Antibody replacements against a Microbacteriaceae nucleotidyltransferase, worked as problems

The target is a nucleotidyltransferase from Microbacteriaceae, possibly one domain of it: MSISYTAEAVTLWVDDDVPSRMVWNGRRWRVSDMPTPLEDLAWSRVTHPPMIRGWRFQATNELGVSFVFDVIWSVSDREWSLVRVYD

The starting design is an antibody Fv, with each chain numbered sequentially from its first residue: VH: QVHLVQSGSELKKPGASVKVSCKASGYNFTDRSMKWVRQAPGQGLEWMGWIDTYLGRPAYAQGFTGRFVFSLDTSVDTAFLEISSLKTEDTGIYYCATLEPYPATSPDSKEEPFHVWGRGTLVTVSS VL: QSVLTQPPSASGTPGQSVNISCSGSSSNIGSYGVYWYQQLPGTAPKLLIYRDDQRPSGVPDRFSGSKSDTSASLAISGLRSEDEADYYCATGDVSLNGKLFGGGTKLTVL

Co-folded model of the target and the binder:
């Protein structure tokens, strides 16, 4: 059993192959570190589970609030999904 | 058309300070970070770091966390690099650069970055 | 200490091909896209290849990039005298929390 934030759609912009900006919760978040790739295997009933594609990064909004975010690509929804926020 | 216009060459003595400017045009200044790169005479390119132009928040590469300060004046779309307590080892060409972020429509999309570099500012530090 | 290693020089004759290597690690080339820059004498660097193997508009197709695991390569076919320049690979690096250039390769066209 894990506790996580509900998956929420986000919009990402990329600068030099990494996230540089995110829109989430009605605010503009600017990436303030070097994003690191998230790679994880989704368990499934198949022998070749899809690779999880995502990013962990720190970002700051216009109010000066900073968090660390885990954002993954949802293949089924064809969108980026915010799955964890670290206060 | 996007342009970065850098200030002219500087000749300084050790211990002085210098402030290099990089004036941007042709895009919304706060939409792109400004990146700084150093090149010592006859040597390779060296990443110095970048500044987020929306928040004014710099990020410095290792080795550039002391005497080097990135700053902005968003009223004139200009980024600055200030070097204090100049050393002869600071002699080199200092470039500013930027690129347009693109929307990430998939993890595999590879959209062409519009990299733009300034022409560089030569800073010479000699006694 | 993270580094991207390039040969310091390379050479070829007009019409031939040359490859320029860039060796890194899992903390850089293995985790991030690789970029290549051309620097002609007395000029600012120009983007030649982005994200491992993509060419910007206006870059001739005789320039191509590739990547395997923790190494990357720039290939230049049909060498011309104007290709004589310095070439740099670049990528991100998780251990540096930032970006990194290779040491550069001086290409001479004989």
């Amino acid at each position: 059993m894990s506790i996580s934030y509900t998956a929420e759609a986000v919009t990402l912009w990329v600068d030099d192959d990494v996230p540089s900006r995110m829109v989430w919760n009605g605010r503009r978040w600017r990436v303030s570190d070097m994003p690191t790739p998230l790679e994880d295997l989704a368990w499934s009933r198949v022998t070749h589970p899809p690779m999880i594609r995502g990013w962990r990064f720190q970002a700051t909004n216009e109010l000066g609030v900073s968090f660390v975010f885990d954002v993954i690509w949802s293949v089924s929804d064809r969108e980026w999904s915010l799955v964890r926020v670290y206060d | 058309q996007v342009h970065l216009v850098q200030s002219g060459s500087e000749l300084k003595k050790p211990g002085a300070s210098v402030k290099v400017s990089c004036k941007a045009s042709g895009y919304n200044f706060t939409d792109r970070s400004m990146k700084w790169v150093r090149q010592a005479p006859g040597q390779g390119l060296e990443w110095m770091g970048w500044i987020d132009t929306y928040l004014g928040r710099p990020a410095y590469a290792q080795g550039f966390t002391g005497r080097f300060v990135f700053s902005l004046d968003t009223s004139v779309d200009t980024a600055f690099l200030e070097i204090s307590s100049l050393k002869t080892e600071d002699t080199g060409i200092y470039y500013c650069a930027t690129l347009e972020p693109y929307p990430a429509t998939s993890p595999d999309s590879k959209e062409e970055p519009f990299h733009v570099w300034g022409r560089g500012t030569l800073v010479t530090v000699s006694s | 200490q993270s580094v991207l290693t390039q040969p310091p020089s390379a050479s070829g004759t007009p019409g031939q091909s040359v490859n320029i290597s860039c060796s890194g690690s899992s903390s850089n080339i293995g985790s991030y896209g690789v970029y290549w820059y051309q620097q002609l004498p007395g000029t600012a660097p120009k983007l030649l290849i982005y994200r491992d193997d993509q060419r910007p508009s206006g870059v001739p197709d005789r320039f191509s990039g590739s990547k395997s695991d923790t190494s990357a390569s720039l290939a230049i076919s049909g060498l011309r005298s104007e290709d004589e320049a310095d070439y740099y690979c670049a990528t991100g690096d998780v251990s540096l929390n930032g970006k990194l250039f290779g040491g550069g390769t001086k290409l001479t066209v004989l």

All structures here are models, and every effect on binding is computed from how a structure prediction model judged the interface; nothing was measured.

Problem: The starting design is the first parent sequence. In VH, D52 in CDR-H2 packs on the target's R30 and forms a salt bridge with it, while S106 in CDR-H3 packs on the target's W73. The step is D52H + S106F. What happens when the acid becomes histidine and the small serine becomes a large aromatic?

Solution: The result is a much poorer predicted binder, and the parent sequence stays as it was. Neither new side chain is placed clearly by the model. A likely factor is charge: histidine cannot supply the negative charge that D52 sets against R30. The share owed to S106F is unknown.

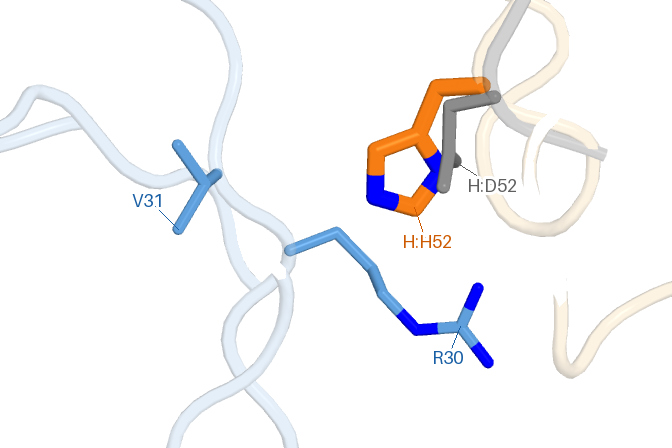
VH D52H near the target's R30 and V31, laid onto the earlier design's pose; in all close-ups the old side chain is gray, the new one orange and the target's residues blue. Here and below, any dashes link polar atoms that lie close in one sampled model; the description keeps to bonds found in a majority of the models.

Problem: Now take one residue from each chain. VH Y102, in CDR-H3, pairs backbone to backbone with the target's V14 and packs on it. VL R51, in CDR-L2, forms a salt bridge with the target's D17, though it also sits near the like-charged R53. The step is VH Y102P + VL R51I. Can the interface absorb both?

Solution: Predicted binding is sharply reduced, so neither replacement is kept. The modelled positions of P102 and I51 are too uncertain to read contacts from. Isoleucine has no charge with which to hold D17, which probably contributes, but the two replacements cannot be separated.

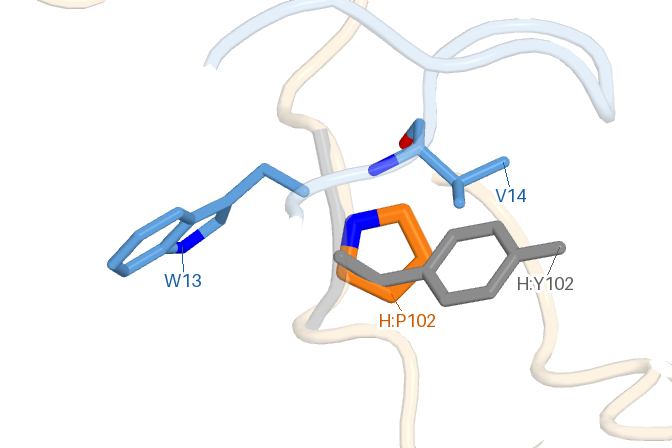
VH Y102P beside the target's W13 and V14.

Problem: In CDR-L3, the side chain of VL N97 hydrogen-bonds to the backbone of the target's M34, and its neighbor G98 makes only slight contact with M34. The step is N97D + G98L. Does a negative charge, or a larger hydrophobic neighbor, help here?

Solution: The predicted effect is negative, and the parent sequence is unchanged. D97 keeps the hydrogen bond to M34's backbone but now lies close to the target's D33, while L98 gains almost nothing. Repulsion between the two acids may explain part of the loss.

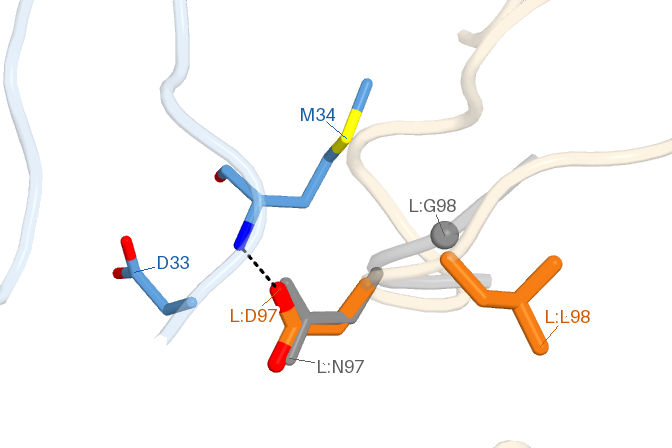
VL N97D and G98L beside the target's D33 and M34.

Problem: VL G92, also in CDR-L3, grazes the target's M34 and does little else. The step is G92R alone. With several aspartates on the target nearby, is a long, positively charged side chain an asset?

Solution: It makes a far poorer predicted binder, and G92 stays. The model gives R92 no dependable position, so the contacts offer no explanation. Opposite charges nearby are evidently no guarantee of a favorable prediction.

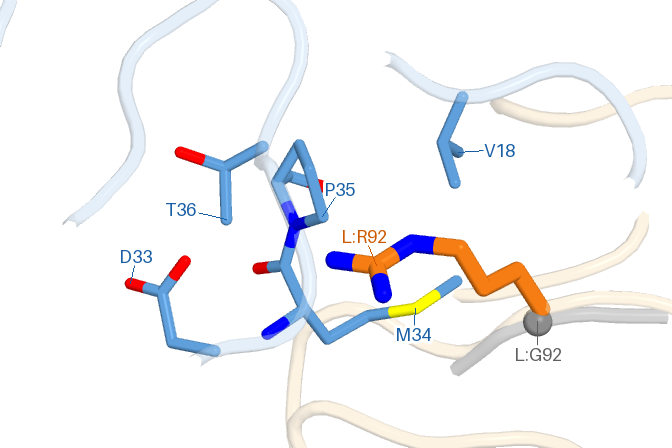
VL G92R, laid onto the earlier design's pose, with the target's V18, D33, M34, P35 and T36.

Problem: VH A104, in CDR-H3, shares a backbone-to-backbone hydrogen bond with the target's L12, makes another from its backbone to W80, and packs on both residues. VL G33, in CDR-L1, reaches the target's D17 through its own backbone. The step is VH A104P + VL G33Y. What do these two backbone-dependent sites tolerate?

Solution: Not this pair, by a wide margin: the modelled interaction gets much weaker, and the parent sequence carries on. Neither P104 nor Y33 settles convincingly. Proline's ring closes onto its own backbone, making it a poor partner for backbone hydrogen bonds, which may be part of the trouble.

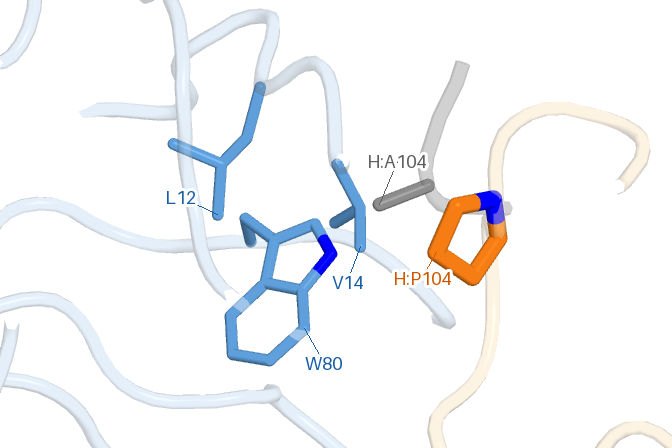
VH A104P near the target's L12, V14 and W80.

Problem: VL S31, in CDR-L1, only brushes the target's P37. The step is S31I. Is there something to gain by giving this edge of the interface a larger, greasier side chain?

Solution: Yes, it is a better predicted binder, and S31I enters the parent sequence. I31 packs on P37, a match of two nonpolar side chains that plausibly favors the change. Other contacts shift too: VH D108 trades its salt bridge with the target's R53 for packing on M51, VH K35 loses its salt bridge with D16, and VL Y32 no longer packs on P37.

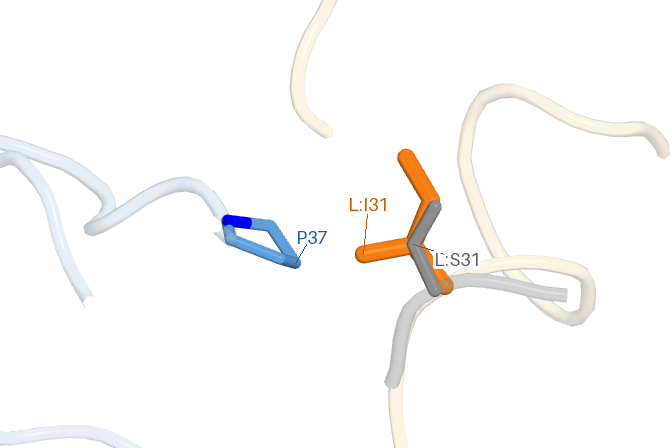
VL S31I beside the target's P37.

Problem: Return to VL G98, which still makes only a glancing contact with the target's M34. The step is G98P. Will proline turn that touch into useful packing?

Solution: The packing appears, yet this is a poorer predicted binder, and G98 remains. P98 packs on M34, and VH K35 regains its salt bridge with the target's D16. Meanwhile VL N97 loses its hydrogen bond to M34's backbone, a loss that may outweigh the gains.

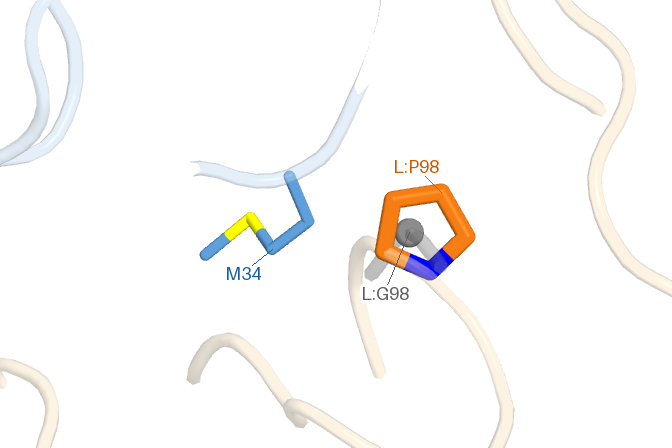
VL G98P beside the target's M34.

Problem: VH P107, in CDR-H3, packs on the target's R53, W73 and W80. VL N97 now packs on D33 as well as hydrogen-bonding to M34's backbone. The step is VH P107L + VL N97Y. Do two bulkier side chains bring a better grip?

Solution: Predicted binding is greatly reduced, and both originals stay. That is surprising from the contacts alone: L107 keeps all three partners and adds M51, while Y97 packs on S32 and D33 and hydrogen-bonds to S32's backbone. The bond to M34 and the packing of VH S106 on W73 disappear, but these losses do not clearly account for so large a drop.

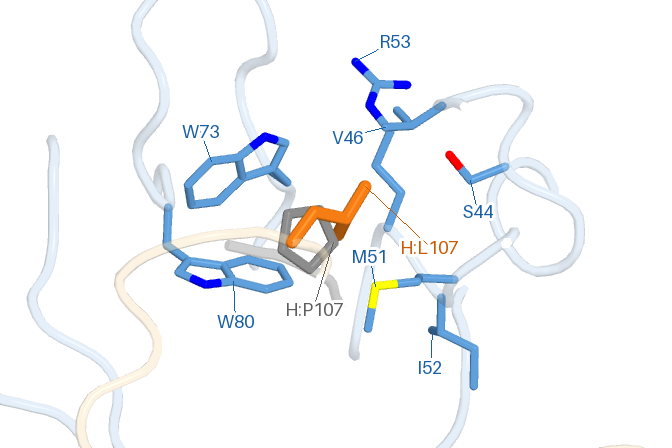
VH P107L among the target's S44, V46, M51, I52, R53, W73 and W80.

Problem: VH Y102 still pairs with the target's V14 through its backbone and packs on it, and VL N97 still hydrogen-bonds to M34's backbone and packs on D33. The step is VH Y102W + VL N97I. One aromatic replaces another, and a polar side chain becomes nonpolar. Is either change mild?

Solution: Together they are not: this is a much poorer predicted binder, and the parent sequence holds. W102 preserves both contacts with V14, whereas I97 has no steady contact with the target. Isoleucine's side chain cannot hydrogen-bond, a likely part of the loss, though W102 may also contribute.

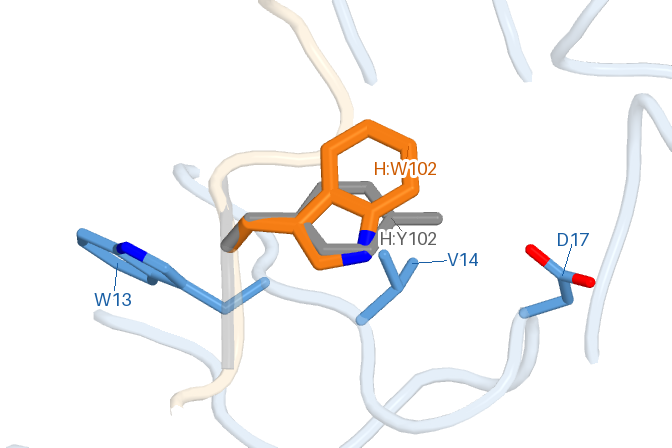
VH Y102W near the target's W13, V14 and D17.

Problem: VH A104 remains against the target's L12 and W80. VL Y32, in CDR-L1, packs on V18 and M34 and hydrogen-bonds through its side chain to P35's backbone. The step is VH A104D + VL Y32F. What follows from adding a charge at one site and removing a hydroxyl at the other?

Solution: The modelled interaction becomes far weaker, and neither replacement is carried forward. Both new residues lack a trustworthy placement. Aspartate's charge is a poor companion for the hydrophobic side chains of L12 and W80, a probable factor, but Y32F is not tested separately.

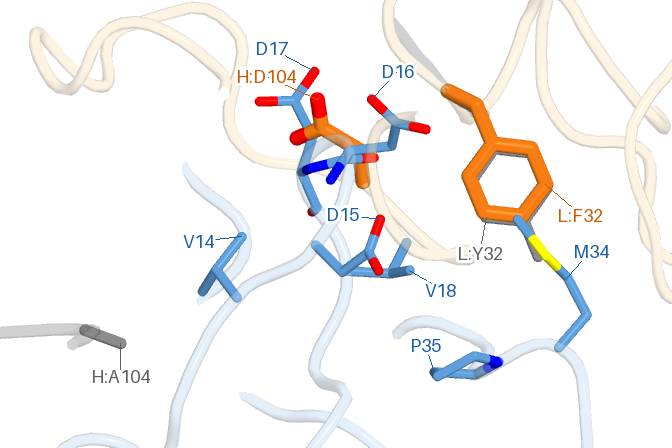
VL Y32F and VH A104D, laid onto the earlier design's pose, with the target's V14, D15, D16, D17, V18, M34 and P35.

Problem: Next to A104, VH P103 packs on the target's W13. The step is P103D, made alone. Does this position accept an acid?

Solution: The predicted effect is strongly negative, so P103 stays. No clear contacts can be read for D103. Aspartate is short and negatively charged, with little nonpolar surface to offer W13, which is a reasonable explanation.

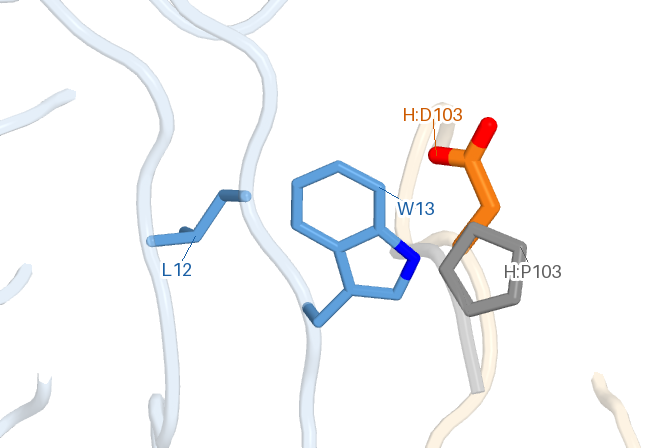
VH P103D near the target's L12 and W13.

Problem: Consider the same stretch of CDR-H3 with different chemistry. P103 packs on the target's W13, and A104 combines its backbone hydrogen bonds to L12 and W80 with packing on both. The step is P103K + A104L. Can a long basic residue and a larger hydrophobic one fit side by side?

Solution: As modelled, they can. The pair is a better predicted binder, and both replacements join the parent sequence. K103 packs on T11 as well as W13; L104 keeps A104's contacts and adds packing on V14. Leucine's greater nonpolar surface probably helps, but the pair was tested only together.

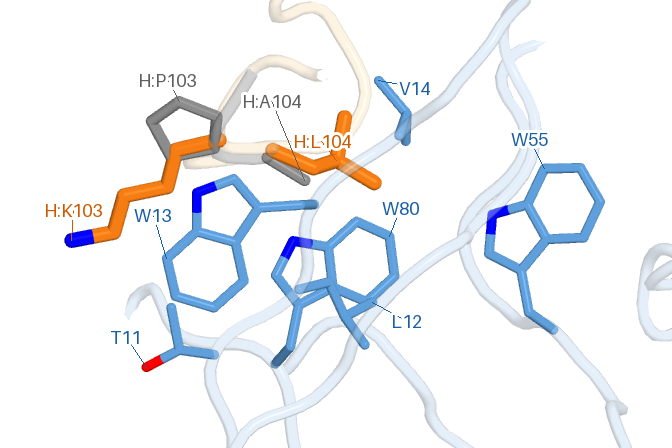
VH A104L and P103K among the target's T11, L12, W13, V14, W55 and W80.

Problem: At the start of CDR-H3, VH L99 packs on the target's D15, an awkward neighbor for a greasy side chain. Farther along the loop, E111 has no steady contact with the target. The step is L99S + E111R. Does the polarity of either site matter?

Solution: Predicted binding is improved, and both replacements are carried forward. S99 hydrogen-bonds to D15, a more natural match for an acid than leucine, while R111 still makes no steady contact. Some packing is lost elsewhere: VH L55 on E62, VH L104 on L12 and VL N97 on D33. The gain may come from S99, but R111 cannot be ruled out.

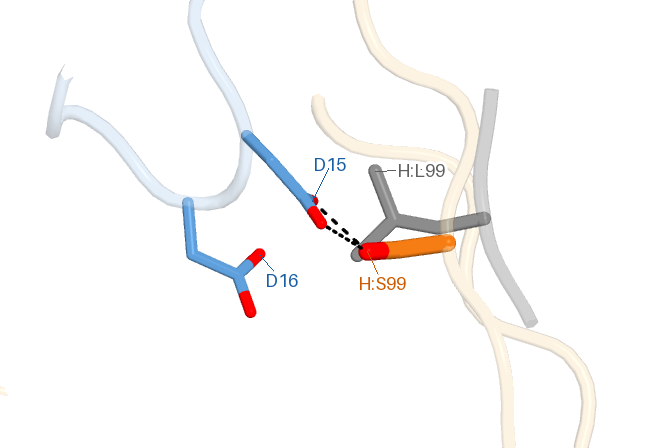
VH L99S beside the target's D15 and D16.

Problem: VL G92 still barely meets the target's M34, and N97 hydrogen-bonds to M34's backbone. The step is G92R + N97D. How do these replacements behave together in the altered parent sequence?

Solution: Predicted binding is essentially unchanged, so the parent sequence stands. R92 now has a clear position, hydrogen-bonding to the backbones of D15 and D16 and packing on V18 and M34. D97, however, gives up its hydrogen bond, and VH W50 no longer packs on S32. Gains and losses may roughly cancel.

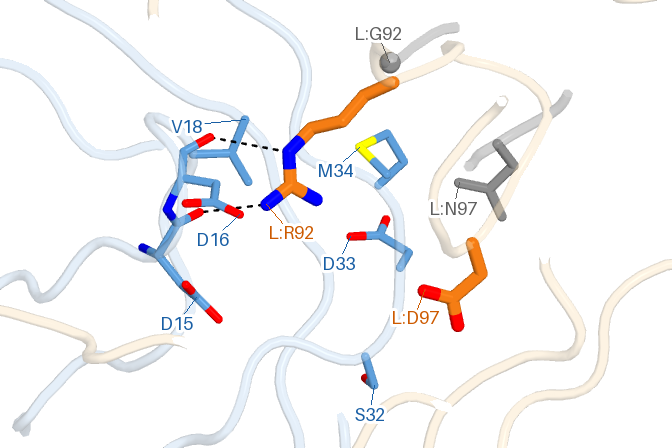
VL G92R and N97D among the target's D15, D16, V18, S32, D33 and M34.

Problem: VL V94, in CDR-L3, packs on the target's T36. The step is V94I, which adds a single carbon to a side chain of the same kind. Is that enough to matter?

Solution: There is no meaningful change in predicted binding, and V94 is retained. I94 packs on T36 just as valine does. Elsewhere, VH L55 regains packing on E62 and VL N97 on D33, while VH K35 loses its salt bridge with D16. The two side chains are probably too similar for a clear difference.

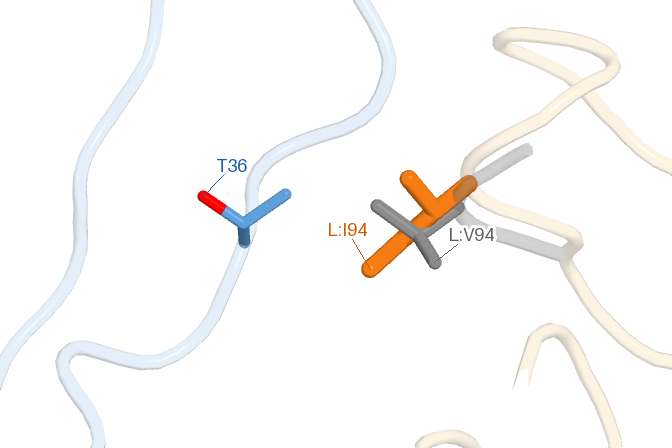
VL V94I beside the target's T36.

Problem: VL Q54, in CDR-L2, makes no steady contact with the target, and G92 only skims M34. The step is Q54K + G92R. Do two added positive charges improve matters against a target rich in acids?

Solution: The prediction is about level with the parent sequence, which is kept. K54 finds no steady partner. R92 again reaches the backbones of D15 and D16 and packs on V18 and M34, but VH K35 loses its salt bridge with D16, VH W50 its packing on S32, and VL R51 its packing on P49. The new contacts may simply replace old ones.

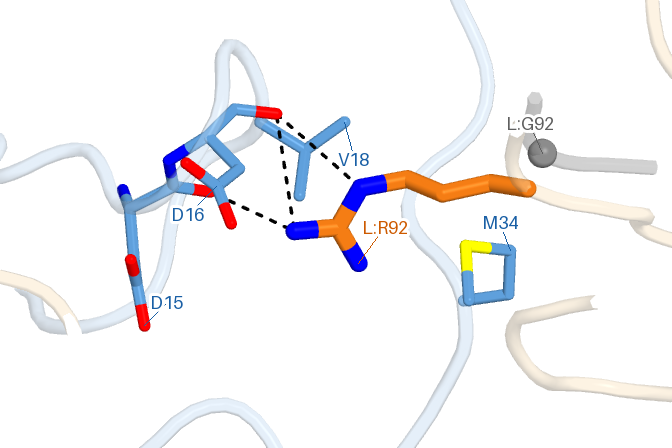
VL G92R with the target's D15, D16, V18 and M34.

Problem: VH D108, in CDR-H3, packs on the target's M51. The step is VH D108G + VL G92R, removing one side chain and adding another. Which way does the balance tip?

Solution: Neither way: the computed result is nearly the same, and the parent sequence continues. G108 hardly meets M51, as expected without a side chain. R92 makes the same contacts as in the preceding step, while K35 loses D16 and W50 loses S32. Compensation is plausible, but the separate effects remain hidden.

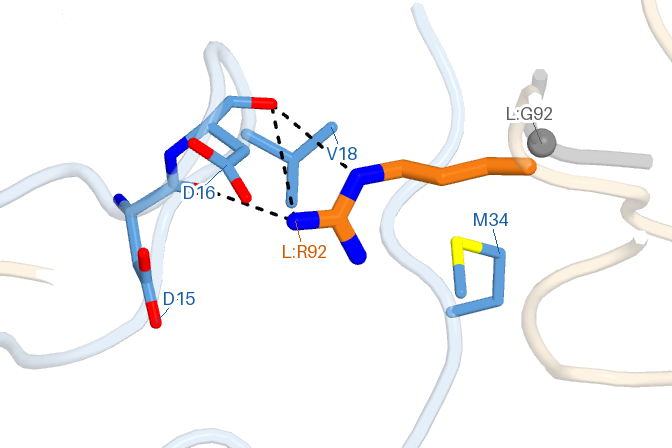
VL G92R with the target's D15, D16, V18 and M34, from the step that also carries VH D108G.

Problem: VH K35, in CDR-H1, forms salt bridges with the target's D15 and D16. The step is K35E, which reverses the charge and changes nothing else. How much rests on that sign?

Solution: Apparently a great deal. This is a far poorer predicted binder, and K35 stays. E35 has no reliable modelled position, but a negative side chain facing two aspartates should be repelled, the likeliest reason for the drop.

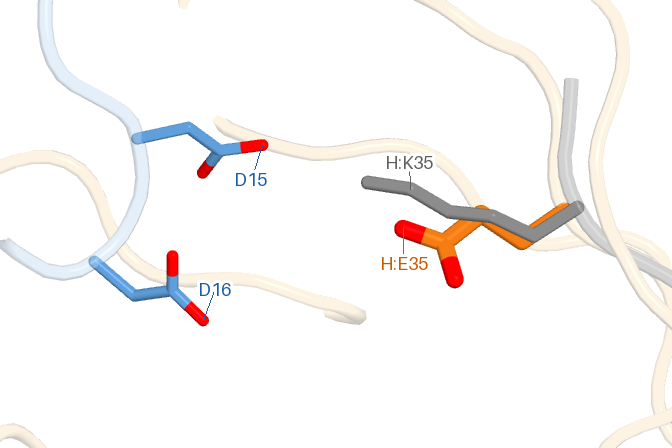
VH K35E beside the target's D15 and D16.

The best design overall is therefore the parent sequence after L99S + E111R. It carries VL S31I with VH P103K, A104L, L99S and E111R, and is a far better predicted binder than the starting design: VH: QVHLVQSGSELKKPGASVKVSCKASGYNFTDRSMKWVRQAPGQGLEWMGWIDTYLGRPAYAQGFTGRFVFSLDTSVDTAFLEISSLKTEDTGIYYCATSEPYKLTSPDSKREPFHVWGRGTLVTVSS VL: QSVLTQPPSASGTPGQSVNISCSGSSSNIGIYGVYWYQQLPGTAPKLLIYRDDQRPSGVPDRFSGSKSDTSASLAISGLRSEDEADYYCATGDVSLNGKLFGGGTKLTVL

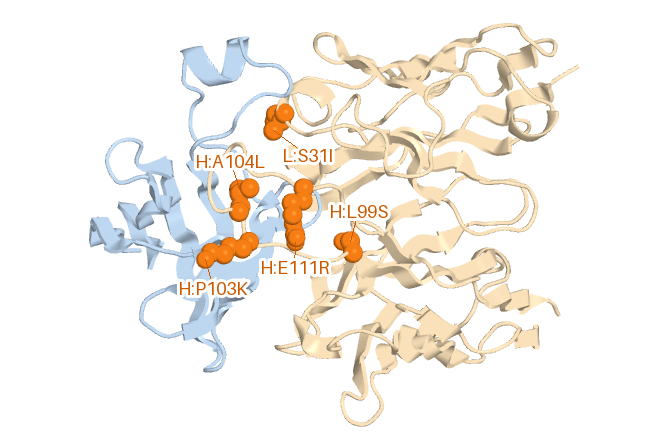
The whole final complex, with the target pale blue, the binder pale orange, and the side chains that differ from the start shown as orange spheres.

What, then, does this target want from a binder? Against its acidic stretch, D15 to D17, the predictions favor positive or hydrogen-bonding side chains. VH K35 is the clearest case, since reversing its charge alone is strongly unfavorable. VL R51 and K99 also form salt bridges there, and VH S99 suits D15 better on paper than leucine, though its benefit is tied to E111R. At the target's basic R30, an acid such as VH D52 looks worth keeping, although its loss was tested only alongside S106F.

The middle of CDR-H3 lies along the target's L12 to V14. Keeping Y102 is the cautious choice, because both steps that replace it score poorly, each with a second change. At 104, a nonpolar side chain that preserves the backbone hydrogen bonds is favored: leucine appears in an improved pair, proline and aspartate in poor ones. At 103, lysine belongs to that same improved pair, while aspartate alone is clearly unfavorable.

In VL, position 31 favors a nonpolar side chain against P37, an effect isolated by S31I. N97 is best left able to hydrogen-bond near M34, and G98 best left as glycine, with some doubt where changes were combined. V94 can be valine or isoleucine. G92R has no demonstrated benefit: it is strongly unfavorable alone in the starting design and neutral in later combinations. Above all, the predictions advise against negative charge facing the aspartates, and against assuming that more contacts mean stronger binding.